# Refining an antibody against a Clostridium IrrE-like domain

A phenylalanine at the very end of the target sequence marks this binding site, beside strands bearing tyrosine, arginine and aliphatic side chains. The target is an IrrE N-terminal-like domain-containing protein from Clostridium, and the binder is an antibody Fv. All structures and effects on binding here are a model's predictions, presumably reasonable but not measured.

Target sequence: MNIKQEKRARNWAYEKLIGIVELINAYKKGVQDKHELADYLGVTEVFLEEAISYYHSKYGVNYRIDNYVVYFDPLAILEIF

Starting antibody: VH: QVQLQQSGAELVKPGASVKLSCKASGYTFTDYPIYWVKQRPGQGLEWIGEIDPKDGKTNFNEKFKSKATLTVDKSSSTAYMQLSSLTSEDSAVYYCTRPGTKNYWGQGTLVTVSA VL: DIQMTQSPASLSVSVGETVTITCRASENIMYRLAWYQQKQGKSPQLLVYAAQILADGVPSRFSGSGSGTQYSLKINSLQSEDFGSYYCQHNTRGTSTFGGGTKLEIK

Predicted starting complex, target first:
Amino acid sequence: MNIKQEKRARNWAYEKLIGIVELINAYKKGVQDKHELADYLGVTEVFLEEAISYYHSKYGVNYRIDNYVVYFDPLAILEIF
Amino acid sequence: QVQLQQSGAELVKPGASVKLSCKASGYTFTDYPIYWVKQRPGQGLEWIGEIDPKDGKTNFNEKFKSKATLTVDKSSSTAYMQLSSLTSEDSAVYYCTRPGTKNYWGQGTLVTVSA
Amino acid sequence: DIQMTQSPASLSVSVGETVTITCRASENIMYRLAWYQQKQGKSPQLLVYAAQILADGVPSRFSGSGSGTQYSLKINSLQSEDFGSYYCQHNTRGTSTFGGGTKLEIK
């Protein structure tokens, strides 16, 4: 598998294992720090950090979905009315 | 259109109570909290507290816990704030506001406490 | 309760200048900060929510920034209609506090 295909597979894995909706679901359950979040999602902290960095490069500083705002650096989820 | 219509000005004596109203229209009243905010003449904004119209749950700035009582009437889509044991420090404009990405404020109610 | 320290308390500036107003929270509020403008005799109006997101209809010369405990509102190329009072407000689960305000006056 070449570098380009490995990157696509890796990006797919970020979105498959650490969806934006899953980040929001963790927030709803009171999960707040990175260690707890990695445990909740069933991933390593390193993989989680890489996925967040991937989302930051893909969406920019924040991402708005429904009544939520997700900031990527540092990671924060806000509920908006 | 979303609107918060507040009750008219009040002139009251020290030691009395007053009940202010905030009638909401143009949106589903139970979907958003109502905040209450105090502003003395020439002064800044002070958050008094909030009420969730769905279940009547309240949260208060500690400063106002013994001063203000918040209630709602779902059937009339109206929020109320009662201020008790009034002093001159309570003379202010009081706003109700509905927070959100679109943020709506009532026009304010002037309360004047005068002997 | 979380304390909000807003500065400066007042500012005298000319049209066309760039203005920065800051708010510092006594603890991390995780972007749960809004900025309001209040013109004399009027109700406050929302400028920025979630620390950095511009409210609908607000001119692009306004911007919010910051994270953690330190947040700023910036007004580029000040216009005559921008003078008035500005307030930050945190909304951290169950409670809220306004900053002390900034009076923005035209020099």

The prefixes H: and L: mark the antibody's heavy and light chains, each numbered sequentially; unprefixed residues belong to the target. Each step mutates the template, meaning the best design so far.

## 1. H:Tyr32Thr/L:Tyr31Leu

H:Tyr32 rests against Phe81, while L:Tyr31 lies across Tyr71, Ala76 and Leu78 and hydrogen-bonds to the Asp73 backbone. Predicted binding with these mutations worsens, so the template stays. The model cannot place the variant reliably. Losing either aromatic ring could cost buried surface.

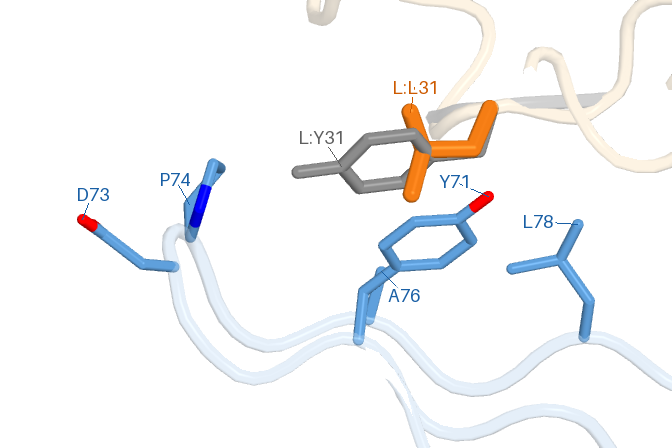
L:Tyr31Leu is overlaid on the template's pose, with the old side chain gray, the new one orange, and target residues including Tyr71, Ala76 and Leu78 blue. The close-ups each come from a single predicted structure, whose polar contacts are dashed; some don't hold up in repeat predictions, and the text doesn't count them.

## 2. H:Pro33Asn/L:Tyr31Val

This step replaces the same light-chain tyrosine along with H:Pro33, which touches Phe81. The computed verdict is a large loss. No dependable pose emerges, but valine presumably cannot span the tyrosine's patch, and asparagine is a more polar neighbor for Phe81.

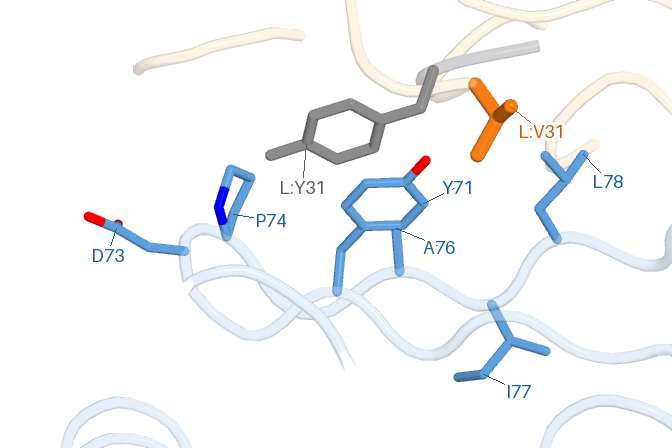
L:Tyr31Val is shown with Tyr71, Asp73, Ala76 and Leu78.

## 3. L:Gln52Met/L:Ile53Asn

L:Gln52 contacts Tyr71 and hydrogen-bonds to it through its own backbone; L:Ile53 leans on Arg64 and Val69. This variant is predicted to bind more tightly and becomes the template.

L:Met52 stays against Tyr71 without the hydrogen bond, while L:Asn53 forms one with Asn62. Pairing these amides may help, though neither mutation is tested alone. Elsewhere, Phe81 trades H:Tyr32 and H:Pro33 for L:Ala34, and both H:Thr101 and L:Tyr49 settle against Arg64.

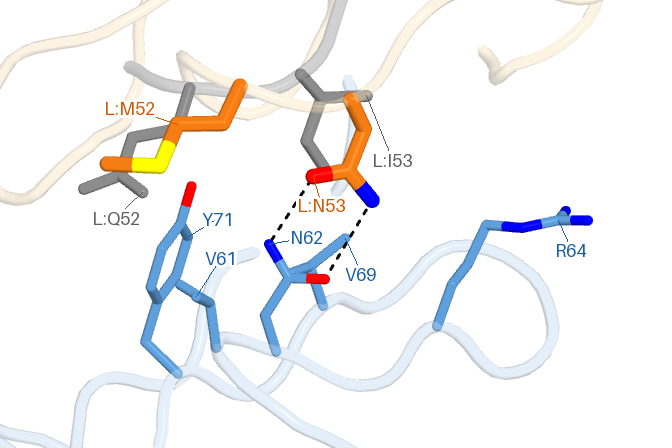
L:Gln52Met/L:Ile53Asn appears with Asn62, Arg64, Val69 and Tyr71.

## 4. L:Arg32Val/L:Asn91Phe

L:Arg32 hydrogen-bonds to the Ile77 backbone and lies along Leu78, while L:Asn91 touches Phe81. The change sharply decreases modelled affinity and leaves the pose uncertain. Valine's side chain cannot supply that hydrogen bond, and phenylalanine may crowd Phe81.

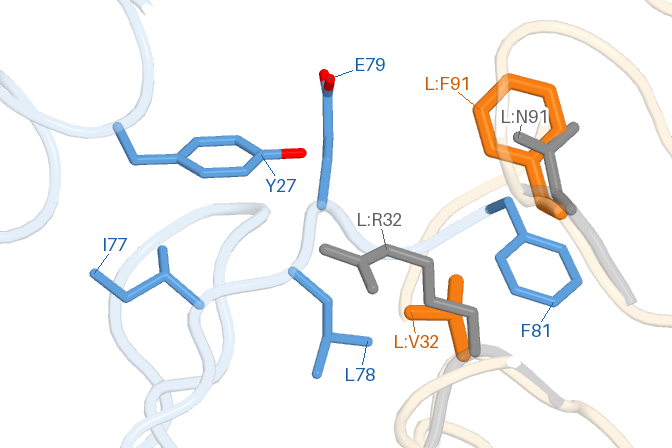
L:Arg32Val/L:Asn91Phe is overlaid on the template's pose near Ile77, Leu78 and Phe81.

## 5. L:Asn91Lys

Here L:Asn91, next to Phe81, changes alone. The mutation is predicted to strengthen binding and joins the template. Lysine also touches Phe81, so the contacts do not explain the gain. Its flexible chain may fit the ring better, or its charge may suit the target's terminal carboxylate.

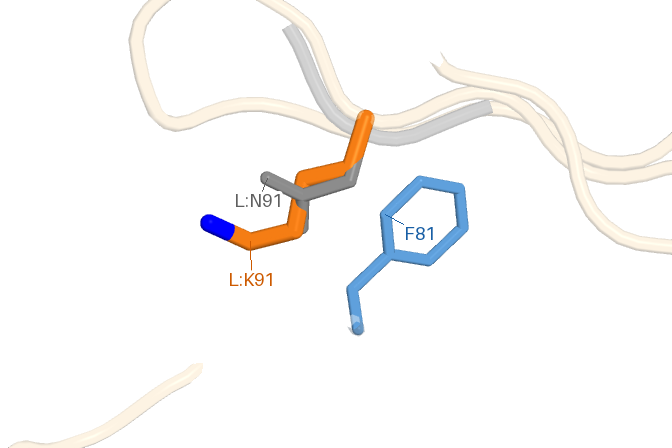
L:Asn91Lys is shown beside Phe81.

## 6. L:Ala50Lys

L:Ala50 nestles against Val69 and Leu78, and its backbone hydrogen-bonds to Tyr71. Expected binding after the mutation is far worse than the template's. The model finds no convincing placement, plausibly because a long, charged side chain cannot fit this close hydrophobic contact.

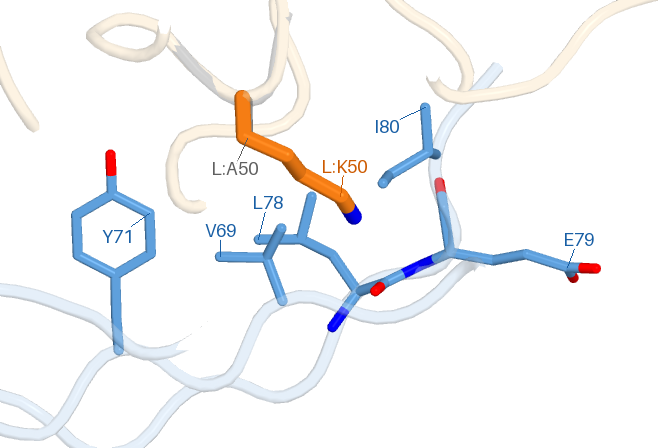
L:Ala50Lys is overlaid on the template's pose near Val69, Tyr71 and Leu78.

## 7. H:Gly100Met/L:Met52Phe

H:Gly100 only grazes Ile80 and Phe81, and L:Met52 rests on Tyr71. Predicted binding with this pair worsens greatly, and the arrangement of the complex is unresolved. Both mutations add bulk, so crowding at either site is possible.

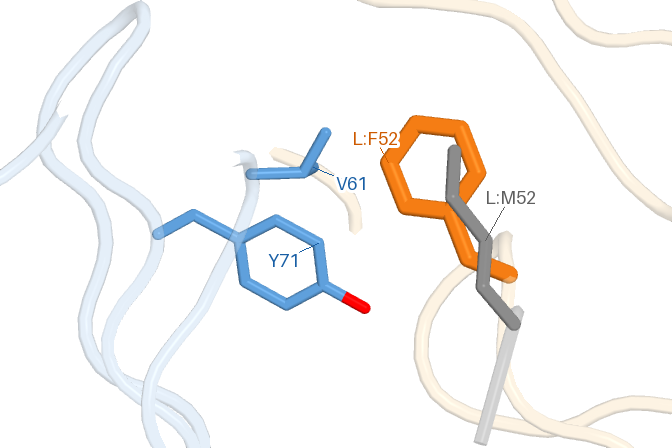
L:Met52Phe appears with Val61 and Tyr71.

## 8. H:Tyr32Phe/H:Gly100Phe

In this template H:Tyr32 merely brushes Asn67, and H:Gly100 sits at the edge of Ile80 and Phe81. The computed verdict is a loss.

H:Phe32 has no lasting contact. H:Phe100 reaches Asn67, Ile80 and Phe81, adding a hydrogen bond between its backbone and that of Phe81. However, H:Tyr35 loses Phe81 and L:Tyr49 loses Val69, suggesting that the new contacts come at the expense of the existing fit.

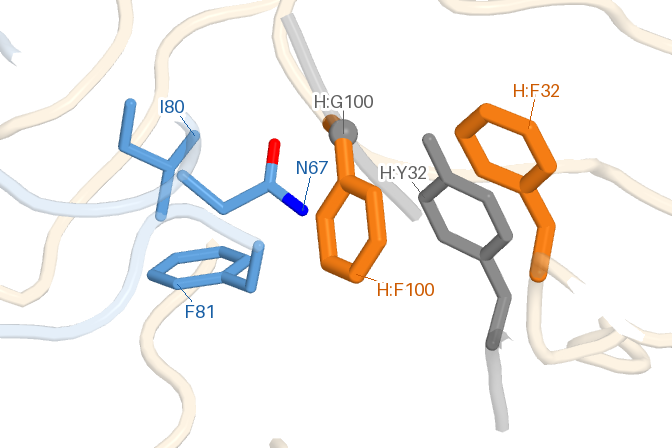
H:Tyr32Phe/H:Gly100Phe is shown with Asn67, Ile80 and Phe81.

## 9. L:Ala50Gly/L:Asn53Ser

These mutations shorten L:Ala50, which meets Val69, Tyr71 and Leu78, and L:Asn53, the partner of Asn62. The variant is predicted to bind less tightly than the template.

Both new residues scarcely reach the target, and the antibody shifts. L:Tyr31 leaves Tyr71, L:Arg32 leaves Ile77 and Leu78, and H:Asp31 approaches the like-charged Asp66. One or both of the replaced side chains probably help hold the light chain in register.

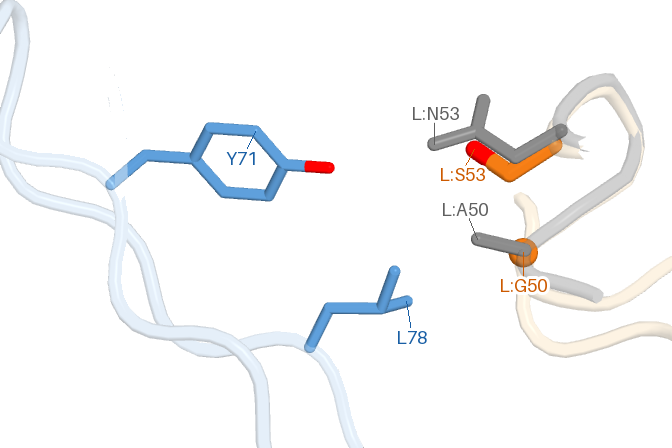
L:Ala50Gly/L:Asn53Ser appears near Tyr71 and Leu78, with the template overlaid on the new pose.

## 10. H:Tyr32Trp/L:Ala50Tyr

Larger side chains replace H:Tyr32, on the fringe near Asn67, and L:Ala50, against Val69 and Leu78. The change greatly decreases computed affinity, with no trustworthy pose. Read alongside steps 6 and 9, this suggests that L:Ala50 occupies a space suited to a methyl group, although the tryptophan may contribute.

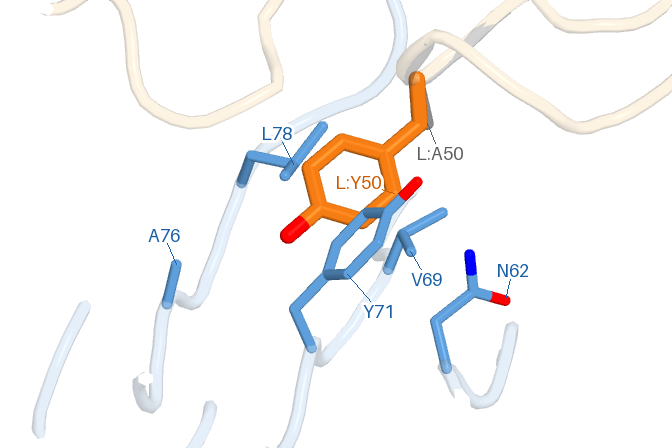
L:Ala50Tyr is overlaid on the template's pose near Val69, Tyr71 and Leu78.

## 11. L:Tyr31Phe/L:Tyr49Gln

L:Tyr31 touches Tyr71 and Ala76. L:Tyr49 hydrogen-bonds to Arg64 and lies against it, Val69 and Ile80. The pair is predicted to weaken binding substantially.

L:Phe31 keeps its neighbors and adds Pro74 and Leu78, whereas L:Gln49 retains only Ile80. Removing L:Tyr49 therefore seems the likelier cause. L:Arg32 also loses its bond to Ile77, and a new salt bridge from L:Arg93 to Glu79 does not compensate.

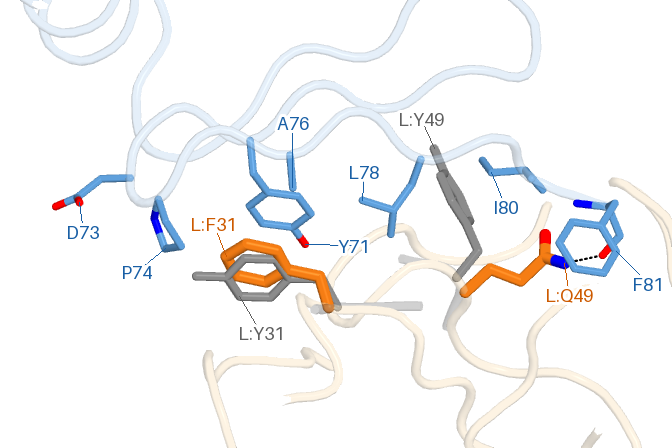
L:Tyr31Phe/L:Tyr49Gln is shown with Tyr71, Pro74, Ala76, Leu78 and Ile80.

## 12. L:Tyr49Arg/L:Asn53Gly

This step replaces the hydrogen-bond partners of Arg64 and Asn62, respectively. Modelled binding is far worse than the template's, and no pose is well supported. The new arginine may repel Arg64, while glycine has no side chain to offer Asn62.

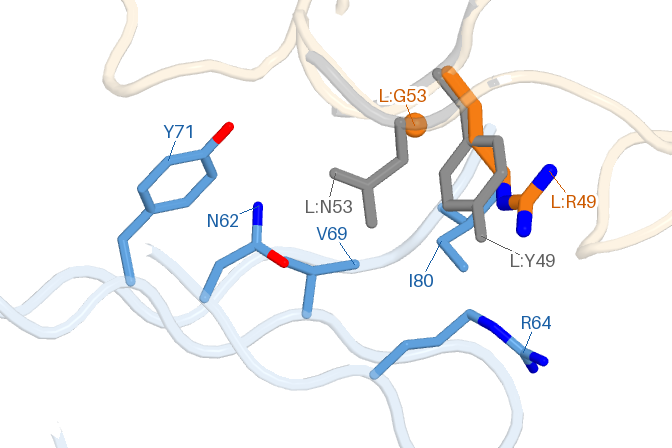
L:Tyr49Arg/L:Asn53Gly is overlaid on the template's pose near Asn62, Arg64 and Val69.

## 13. H:Thr101Ile

H:Thr101 sits against Arg64. Predicted binding with isoleucine worsens. The new residue keeps Arg64 and adds Ile80, but Phe81 loses H:Tyr35 and L:Ala34, and Val69 loses L:Tyr49. Isoleucine's particular shape may nudge the neighboring interface out of place.

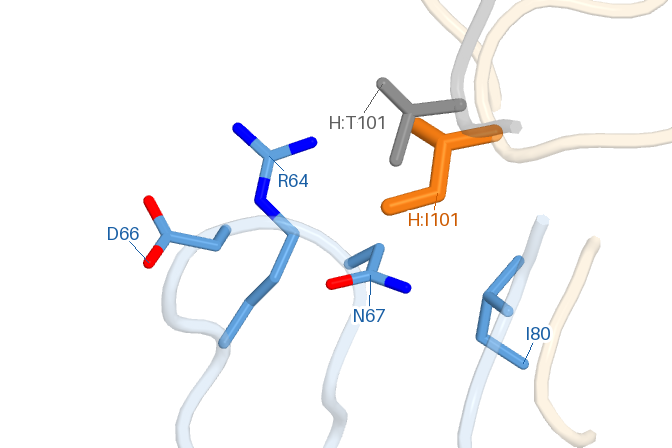
H:Thr101Ile appears with Arg64, Asn67 and Ile80.

## 14. H:Asn103Phe

H:Asn103 makes only glancing contact with Phe81. The computed verdict on phenylalanine is a loss. The new ring does lie against Phe81, so the contacts leave this result unexplained. Extra hydrophobic contact is no guarantee of a better prediction.

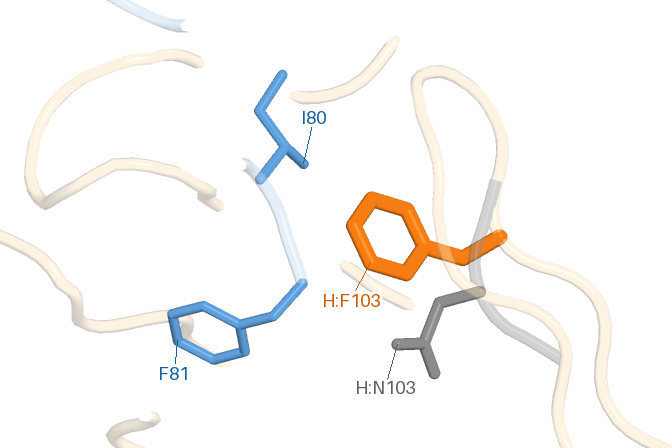
H:Asn103Phe is shown with Ile80 and Phe81.

## 15. L:Ala34Val/L:Lys91Met

L:Ala34 and L:Lys91 both border Phe81. This variant is expected to bind much less tightly than the template, and its placement is uncertain. Valine may take space that the ring needs, or the lysine's charge may be missed.

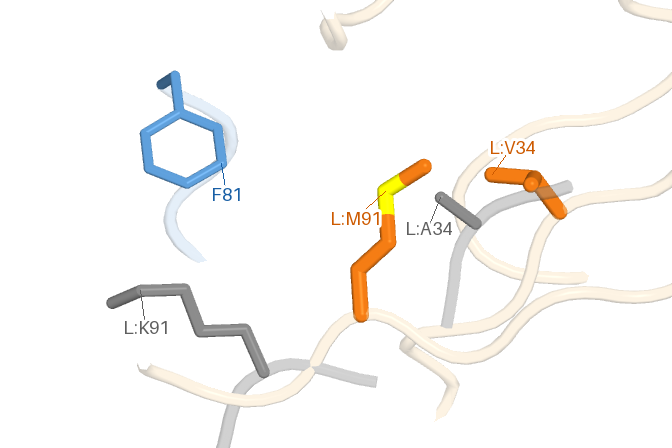
L:Ala34Val/L:Lys91Met appears beside Phe81.

## 16. H:Tyr32His/H:Thr101Trp

H:Tyr32 skims Asn67, and H:Thr101 contacts Arg64. The change increases predicted affinity, and both mutations enter the template.

H:His32 makes no persistent contact. H:Trp101 spreads over Arg64, Asn67 and Ile80, and its backbone hydrogen-bonds to Asn67. A flat indole may cover this surface without the disruption seen with isoleucine, though the histidine's share cannot be separated out.

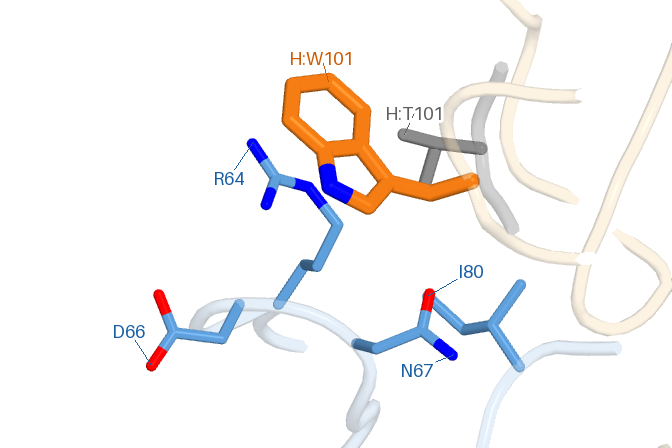
H:Thr101Trp is shown with Arg64, Asn67 and Ile80.

## 17. H:Asn103Asp/L:Met30Ile

Both residues are peripheral, with H:Asn103 just reaching Phe81 and L:Met30 brushing Ala76 and Leu78. The pair is predicted to weaken binding greatly.

L:Ile30 remains marginal, and H:Asp103 has no stable partner. Despite new contacts from H:Pro33 and L:Arg93, H:Trp101 loses its bond to Asn67, L:Ala34 leaves Phe81, and L:Tyr49 leaves Val69. The added negative charge might repel the target's terminus and unsettle its surroundings.

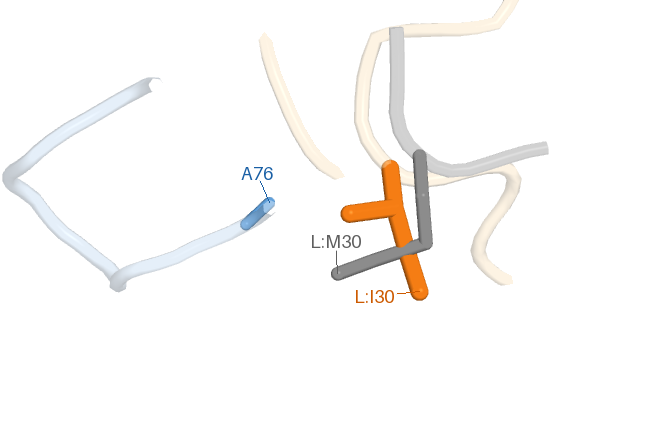
L:Met30Ile appears near Ala76.

## What this target wants from a binder

The best design is the template from step 16, carrying H:Tyr32His/H:Thr101Trp/L:Gln52Met/L:Ile53Asn/L:Asn91Lys. Its predicted binding is far better than the starting antibody's, with moderate confidence in the modelled interface.

Final antibody: VH: QVQLQQSGAELVKPGASVKLSCKASGYTFTDHPIYWVKQRPGQGLEWIGEIDPKDGKTNFNEKFKSKATLTVDKSSSTAYMQLSSLTSEDSAVYYCTRPGWKNYWGQGTLVTVSA VL: DIQMTQSPASLSVSVGETVTITCRASENIMYRLAWYQQKQGKSPQLLVYAAMNLADGVPSRFSGSGSGTQYSLKINSLQSEDFGSYYCQHKTRGTSTFGGGTKLEIK

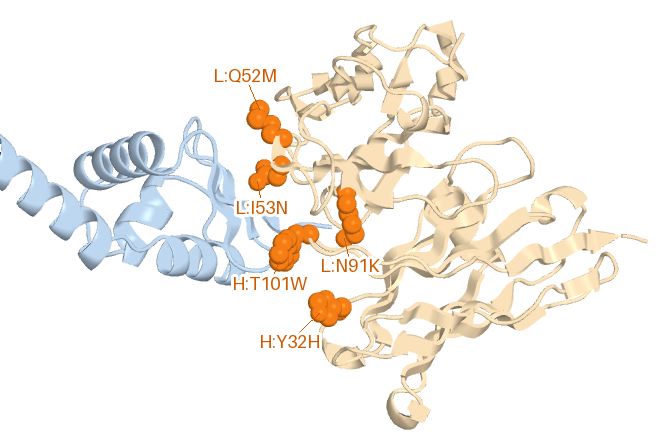
The final complex shows the target in pale blue and the antibody in pale orange, with mutated side chains as orange spheres.

Along the target's strands, the predictions favor an aromatic ring at L:31 over Tyr71 and Ala76, arginine at L:32 for the Ile77 backbone, and tyrosine at L:49 spanning Arg64, Val69 and Ile80. Alanine suits the close approach of L:50 to Val69, while methionine at L:52 and asparagine at L:53 together serve Tyr71 and Asn62.

Around Phe81, the favored design keeps H:Pro99, L:Gln89 and a small L:Ala34, with lysine at L:91. Nearby, it lays a broad tryptophan at H:101 across Arg64, Asn67 and Ile80.

The predictions argue against enlarging L:50, placing isoleucine at H:101 or putting phenylalanine at H:103. On the less direct evidence of paired mutations, they also discourage bulk at H:100 or L:34, negative charge at H:103, and removal of the side chains that hydrogen-bond to Asn62, Arg64 and Ile77. They favor added contacts mainly when the fit around Val69 and Phe81 survives.